# Changing a nanobody against a DUF2507 protein

The target was a DUF2507 domain-containing protein from Lactobacillaceae.

Target sequence: MQDNSEQLYFINSLYRDCILSEILGKDASDILYWAGKRVSRRYDLSDIDDLPEFFRIAQFGQLKLISNRRKTVVFELSGQNVTDRIESSITEFTIESGIIAECIARENKTNAEAVANIDSKRKVVEIVVQYD

Starting nanobody: EVQLVESGGGLVQPGGSLRLSCAASGFNVGHSTMYWVRQAPGKGLEWVSEITSLIGITKYPDSVKGRFTISRDNAKNTLYLQMNSLRPEDTAVYYCAKGKKSFLGPPKFYRGQGTLVTVSS

Predicted complex (target, then binder):
């Protein structure tokens, strides 16, 4: 299907950046972070090698592990959907953060929490996970 | 494409040791939970070790705990199984393995062709 990527982008942005944003209001980031953790459990994401394909299919973007040092794992999230959201001044990437944090916590039987940092110049998101 | 190639098997006397190797390609061994499994003649697959991604938490069944050690060398993209105090009941074809979820189809299970370990006088 030609233009399939444009239609998928619009549909995802409508549900997330319009409908969900309006419903959740000021609590959106916290609620979506926890929703991401539930998504990780529902799809049984407990092996970080499975995350890039899940992110691609779900249109979160291209996920790449950058480093793993001193109980900190850094991922980079990129792609046209990410760039477009950043250019639209979206700062919420907490579903993705929650998915990754819970995946690491479950696989390694540890506590893990994540934060997303936007790189506005490169139009990518750095997701930093700290685990115990 | 995921490929796993085991080596290091052979004939060893009871009480002896062997180190098995698993050369991996198509993915990073440090980013995936990896397993060693074995199949004795006429029996099903038996799990014998696991190492998690990142931290590398290891697990073993009671039948091999204390005698077998799983490890990896991420620079060589290689998984190892050090087997000590071998017993005749450890005789089997040994495989390294990984699972891979597919969100558009059934999960996949990858293993190599295996390497034979025979523990016999």
């Amino acid at each position: 299907m030609q233009d399939n990527s444009e239609q998928l982008y619009f549909i995802n942005s409508l549900y997330r950046d319009c409908i969900l944003s309006e419903i959740l209001g000021k609590d959106a980031s916290d609620i979506l972070y926890w929703a991401g953790k539930r998504v990780s459990r529902r799809y049984d994401l407990s092996d970080i090698d499975d995350l890039p394909e899940f992110f691609r299919i779900a249109q979160f973007g291209q996920l790449k592990l950058i480093s793993n040092r001193r109980k900190t794992v850094v991922f980079e999230l990129s792609g046209q959907n990410v760039t477009d959201r950043i250019e639209s001044s979206i700062t919420e990437f907490t579903i993705e953060s929650g998915i990754i944090a819970e995946c690491i916590a479950r696989e390694n039987k540890t506590n893990a929490e994540a934060v997303a940092n936007i790189d506005s110049k490169r139009k990518v998101v750095e997701i930093v996970v700290q685990y115990d | 494409e995921v490929q796993l190639v085991e080596s290091g098997g052979g004939l060893v006397q009871p009480g002896g040791s062997l180190r098995l190797s698993c050369a991996a390609s198509g993915f990073n061994v440090g980013h995936s939970t990896m397993y060693w499994v074995r199949q004795a003649p006429g029996k099903g697959l038996e799990w014998v070790s696991e190492i998690t991604s990142l931290i590398g938490i290891t697990k073993y069944p009671d039948s091999v705990k204390g005698r077998f050690t799983i490890s990896r060398d991420n620079a060589k993209n290689t998984l190892y199984l050090q087997m000590n105090s071998l017993r005749p009941e450890d005789t089997a074809v040994y495989y390294c393995a990984k699972g891979k979820k597919s969100f558009l189809g059934p999960p996949k299970f990858y293993r190599g062709q295996g390497t034979l370990v025979t523990v016999s006088s």

All structures and outcomes here were computed, not measured.

## Step 1: T33V and I57L

The T33V/I57L variant's affinity was estimated to be higher than the starting design's. In CDR1, V33 traded threonine's hydrogen bond to target E107 for packing against D47 and E107, while binder S32 lost its bond to D47. In CDR2, L57 still touched target N108 and also reached K109. The added packing may have outweighed the lost bonds, and both changes were carried forward.

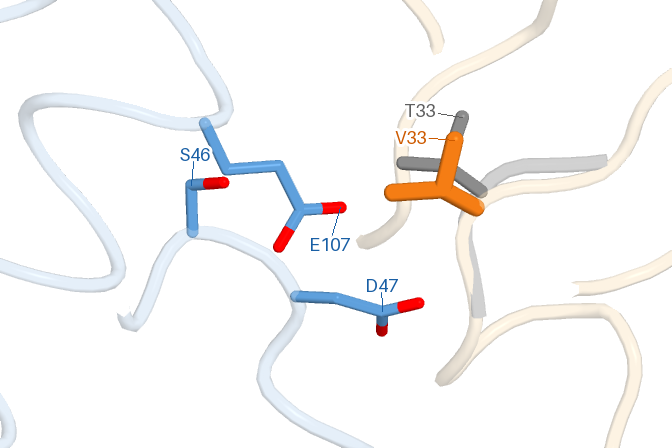
T33V beside target S46, D47 and E107, with the old side chain gray, the new one orange and target residues blue. Here and below, any dashes link polar atoms that lie close in one sampled model; the discussion ignores those that don't recur across predictions.

## Step 2: S32L

Carrying S32L, the nanobody was predicted to bind far more weakly than the running best. The CDR1 serine had rested against target D49, and with leucine no reliable pose emerged. There may be little room beside that aspartate.

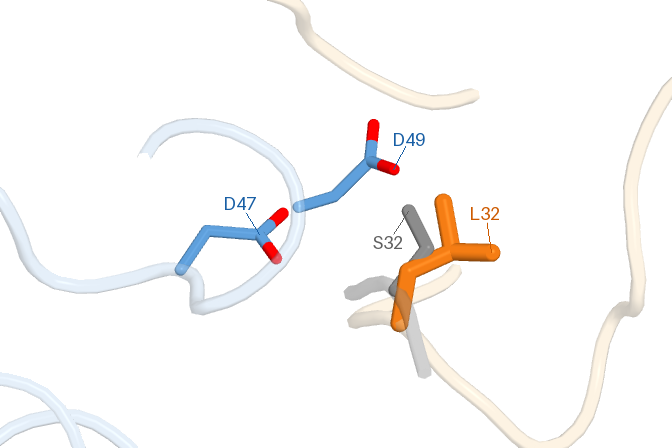
S32L beside target D47 and D49.

## Step 3: K100D

The binder bearing K100D was modelled as engaging the target far less tightly than the running best. In CDR3, K100 had made a salt bridge with target D49 and hydrogen-bonded to its backbone. The variant could not be placed convincingly, plausibly because acid now faced acid.

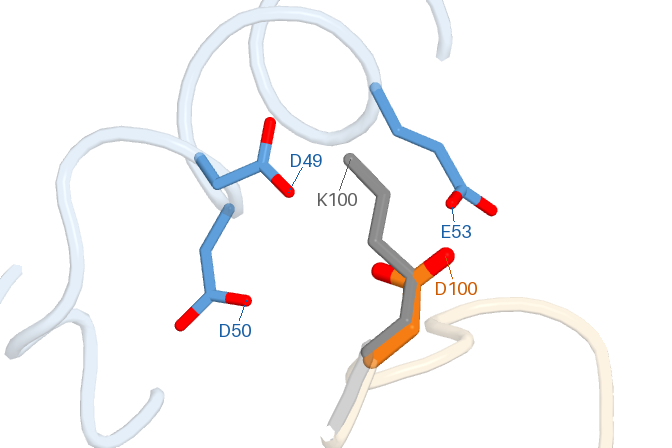
K100D beside target D49, D50 and E53.

## Step 4: L54I and F103N

For L54I with F103N, the model gave severely impaired binding. L54 in CDR2 had nestled among target I48, N68, V73 and I104, and F103 in CDR3 against target L45, E53, F54 and I57. With both largely hydrophobic contacts altered and no trustworthy pose, this step could not assign the blame.

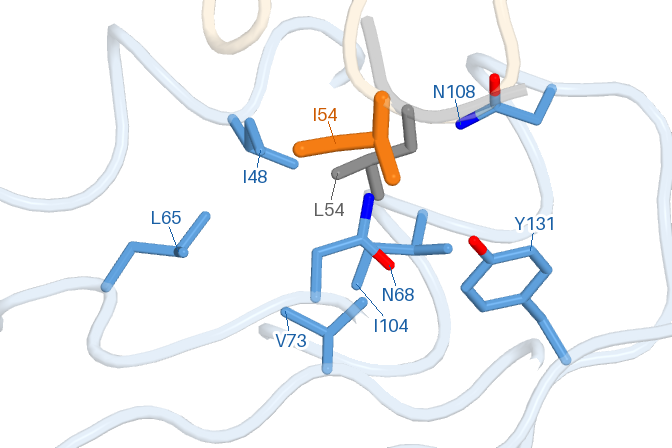
L54I, laid onto the earlier pose, near target I48, N68, V73 and I104.

## Step 5: K98H

According to the prediction, K98H made the binder much worse at holding the target. This CDR3 lysine had also formed a salt bridge with target D49. The variant's placement was uncertain, but a shorter, mostly neutral histidine would probably not sustain that pairing.

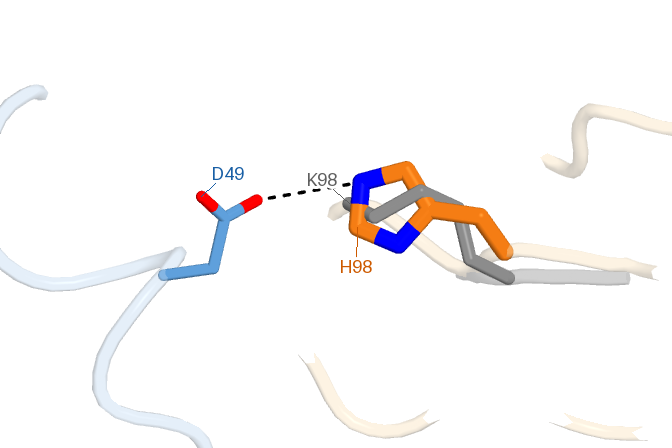
K98H beside target D49.

## Step 6: T52S and K100R

With T52S and K100R in place, the binder was predicted to underperform the running best. S52 in CDR2 kept threonine's contacts with target E107 and N108. R100 kept the salt bridge to target D49 but lost the bond to its backbone, a possible cause, though neither change was tested alone.

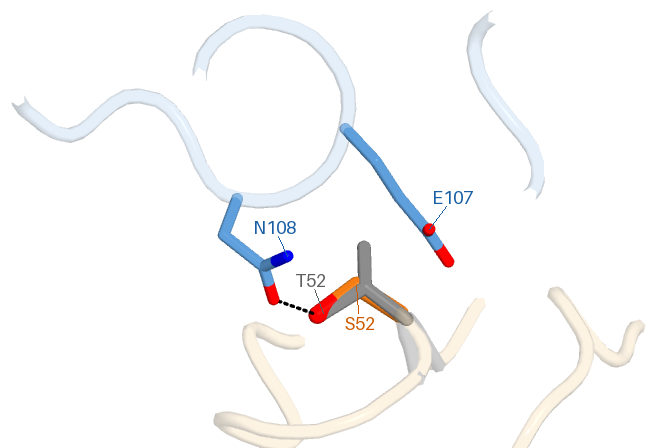
T52S beside target E107 and N108.

## Step 7: V33K and G56L

The V33K/G56L variant's estimated affinity fell far below that of the running best. K33 still touched target E107 but lost valine's packing and backbone hydrogen bond with D47. In CDR2, G56 had grazed target N108, whereas leucine found no lasting partner. Losing either the D47 contacts or glycine's flexibility could have mattered.

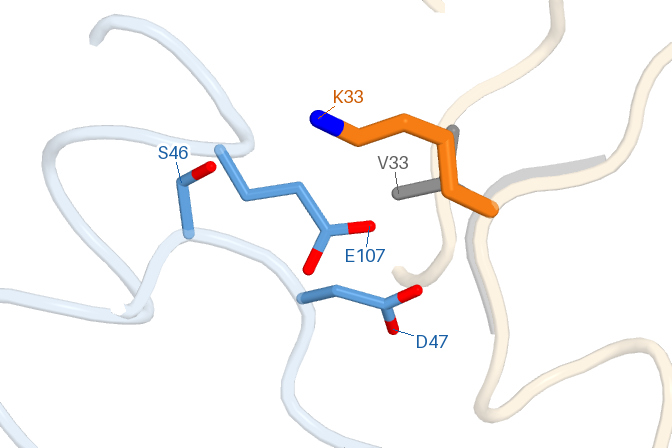
V33K beside target S46, D47 and E107.

## Step 8: F103R

Carrying F103R, the nanobody was expected to be a much weaker binder than the running best. No dependable pose remained. The ring had covered target L45, E53, F54 and I57, a mostly nonpolar patch that presumably accommodated a charged side chain poorly.

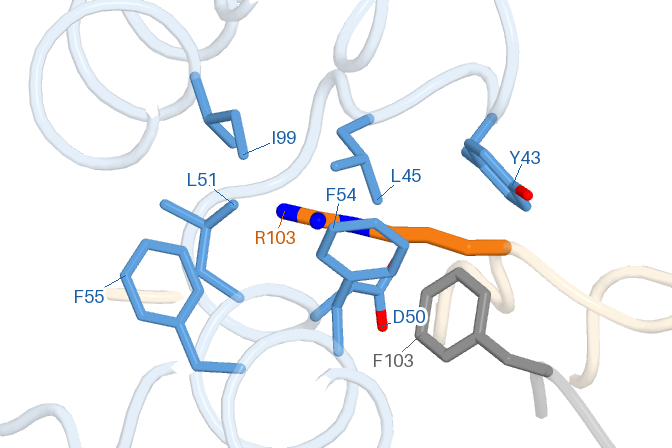
F103R, laid onto the earlier pose, near target Y43, L45, D50 and F54.

## Step 9: S32H and K100E

The binder bearing S32H and K100E was computed to engage the target far less tightly than the running best. Both original residues had contacted target D49, and the variant had no clear binding position. Added bulk at 32 and charge reversal at 100 were both plausible causes.

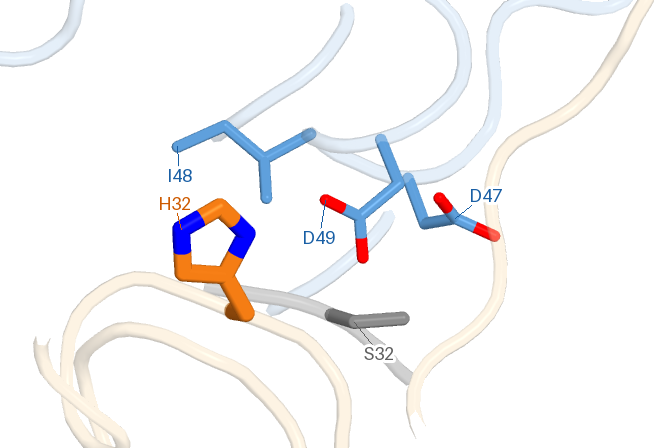
S32H beside target D47, I48 and D49.

## Step 10: S53T

The model indicated impaired binding for S53T. This CDR2 position kept its hydrogen bonds to target E107, but its packing shifted from target I48 to E107. The extra methyl group may have spoiled a close fit.

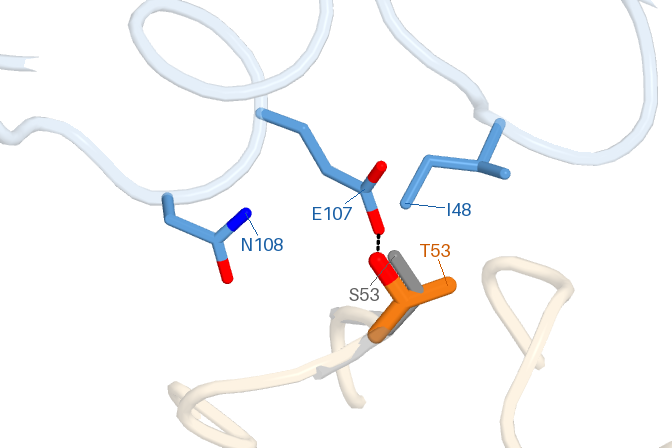
S53T beside target I48, E107 and N108.

## Step 11: F103Y and L104F

In the prediction, F103Y with L104F left the binder worse at holding the target. Y103 touched the same patch as before, F104 still met target I57, and binder K101 even gained contact with target L45. The contacts did not explain the decline.

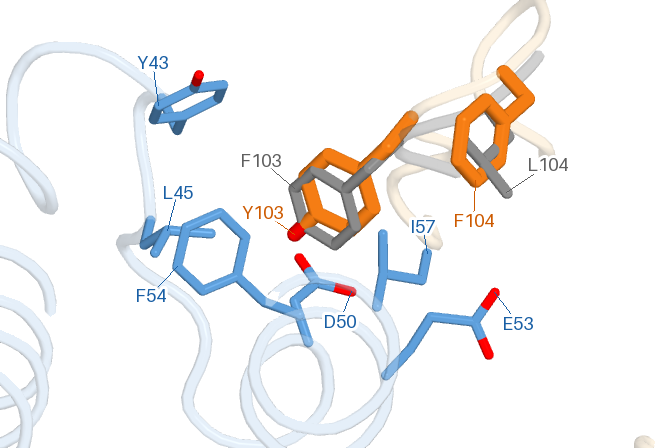
F103Y and L104F near target L45, E53, F54 and I57.

## Step 12: K100H

With K100H in place, modelled binding fell short of the running best. Histidine gave up lysine's interactions with target D49 and hydrogen-bonded to target E53, apparently only partial compensation.

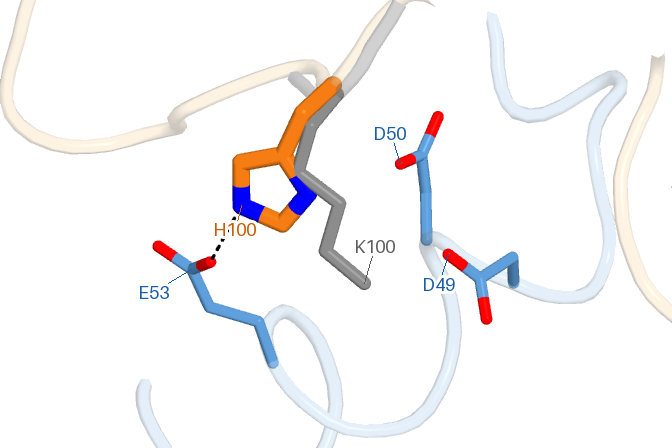
K100H beside target D49, D50 and E53.

## Step 13: T52Y

The T52Y variant's affinity was estimated to be far lower than that of the running best. Tyrosine lay against target E107 and K109 but lost the hydrogen bond to N108. Although binder H31 gained contact with target I48, binder S53, I55 and L57 lost packing against target I48, T110 and N108, respectively. The ring seemed to have pushed CDR2 out of place.

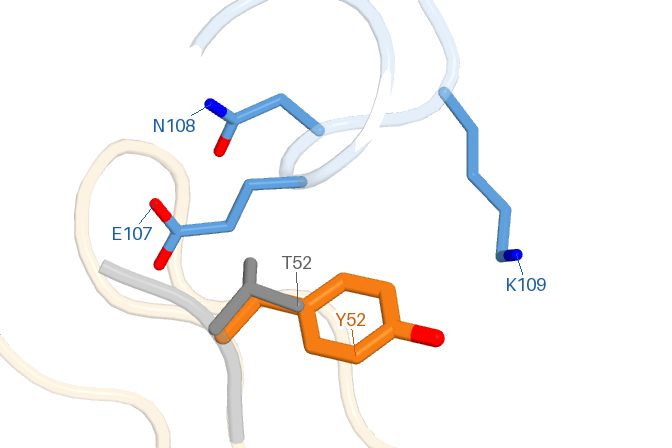
T52Y beside target E107, N108 and K109.

## Step 14: V33T and L54I

Carrying V33T and L54I, the nanobody was predicted to bind about as well as the running best. T33 exchanged its target D47 contacts for hydrogen bonds to E107, and binder S32 regained its bond to D47. I54 left target I104, reached Y131 and made a backbone hydrogen bond to N68. The changes could have been neutral or offsetting, and the pair was not kept.

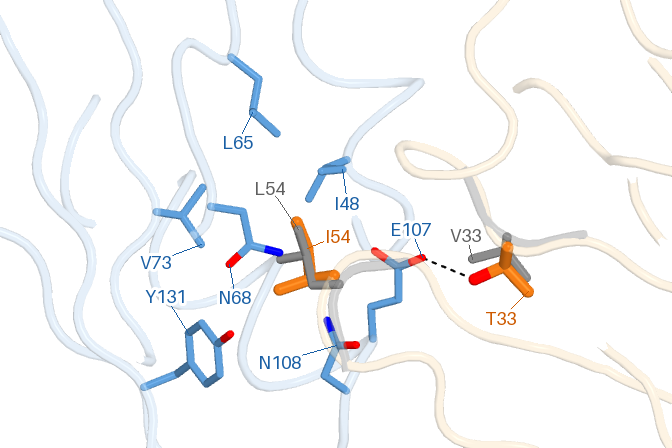
L54I and V33T near target I48, N68, V73, E107 and Y131.

## Step 15: L54I

The binder bearing L54I alone was modelled as engaging the target more tightly than the running best. Isoleucine kept target I48, V73 and I104, added Y131, and replaced packing against N68 with backbone hydrogen bonds to N68 and N108. Its branching apparently suited this hydrophobic patch, and it was carried forward. The result suggested that V33T had cancelled the gain in step 14, and that F103N had driven the loss in step 4.

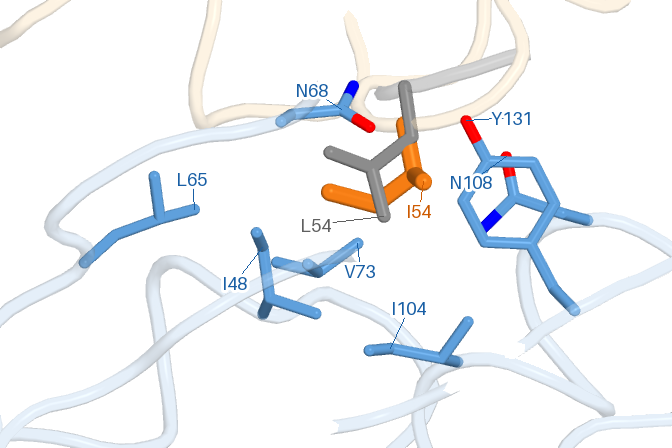
L54I among target I48, N68, V73, I104, N108 and Y131.

## Step 16: I54V and F103D

For I54V with F103D, the model returned greatly impaired binding and no credible pose. Valine shortened the side chain that had reached target I104 and Y131, while aspartate put a negative charge where the ring had met target E53 and F54. Earlier changes at 103 made aspartate the likelier cause, though it was not isolated.

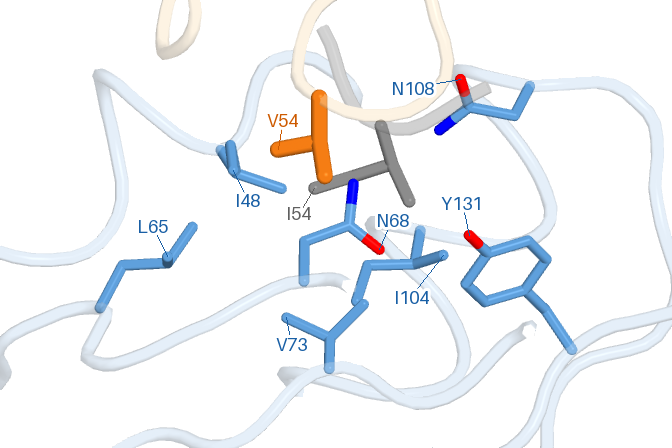
I54V, laid onto the earlier pose, near target I48, V73, I104 and Y131.

## Step 17: S53K and G99P

According to the prediction, S53K with G99P made the binder much worse at holding the target. S53 had fitted against target I48 and hydrogen-bonded to E107, while G99 in CDR3 had only brushed target D47. The variant could not be positioned reliably, perhaps because lysine crowded the site or proline distorted the loop.

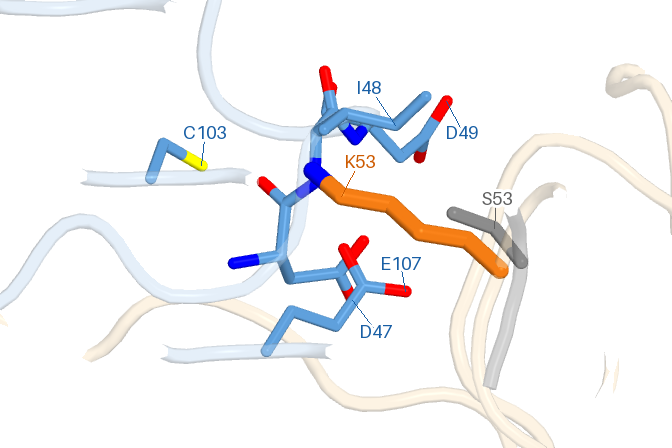
S53K, laid onto the earlier pose, near target D47, I48 and E107.

## Step 18: L57D

With L57D in place, the binder was predicted to trail the running best by a wide margin. Leucine had leaned on target K109. Aspartate formed no salt bridge there and scarcely reached target N108, while binder I54 lost its backbone bond to N108. Nonpolar packing seemed more useful here than an opposite charge.

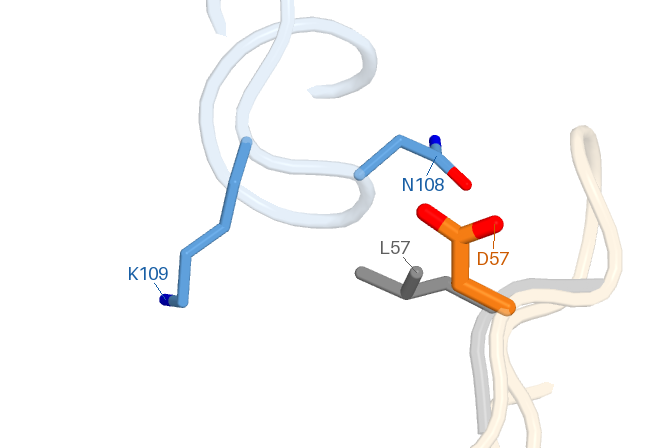
L57D beside target N108 and K109.

## The best design and what the target wants

The best design came from step 15 and carried T33V, L54I and I57L. It was predicted to bind better than the start, with moderate confidence in its interface.

Final sequence: EVQLVESGGGLVQPGGSLRLSCAASGFNVGHSVMYWVRQAPGKGLEWVSEITSIIGLTKYPDSVKGRFTISRDNAKNTLYLQMNSLRPEDTAVYYCAKGKKSFLGPPKFYRGQGTLVTVSS

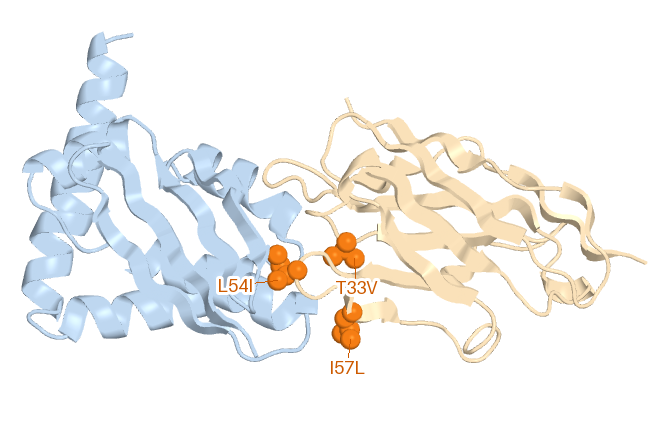
The final complex, with the target pale blue, the binder pale orange and the side chains changed from the start as orange spheres.

The predictions favored hydrophobic anchors in CDR2 and CDR3: isoleucine at binder position 54, against target I48, V73, I104 and Y131, and phenylalanine at 103, against target L45, E53, F54 and I57. They also favored lysines at binder positions 98 and 100, paired with target D49. Elsewhere on the binder, they preferred serine at 32, valine at 33, small hydrogen-bonding T52 and S53, and leucine at 57. Binder H31, I55 and K101 also contributed contacts but were never varied.

The modelled outcomes argued against added bulk at binder positions 32, 52 or 53, replacing K98 or K100, an acid at 57, and polar or charged side chains at 103.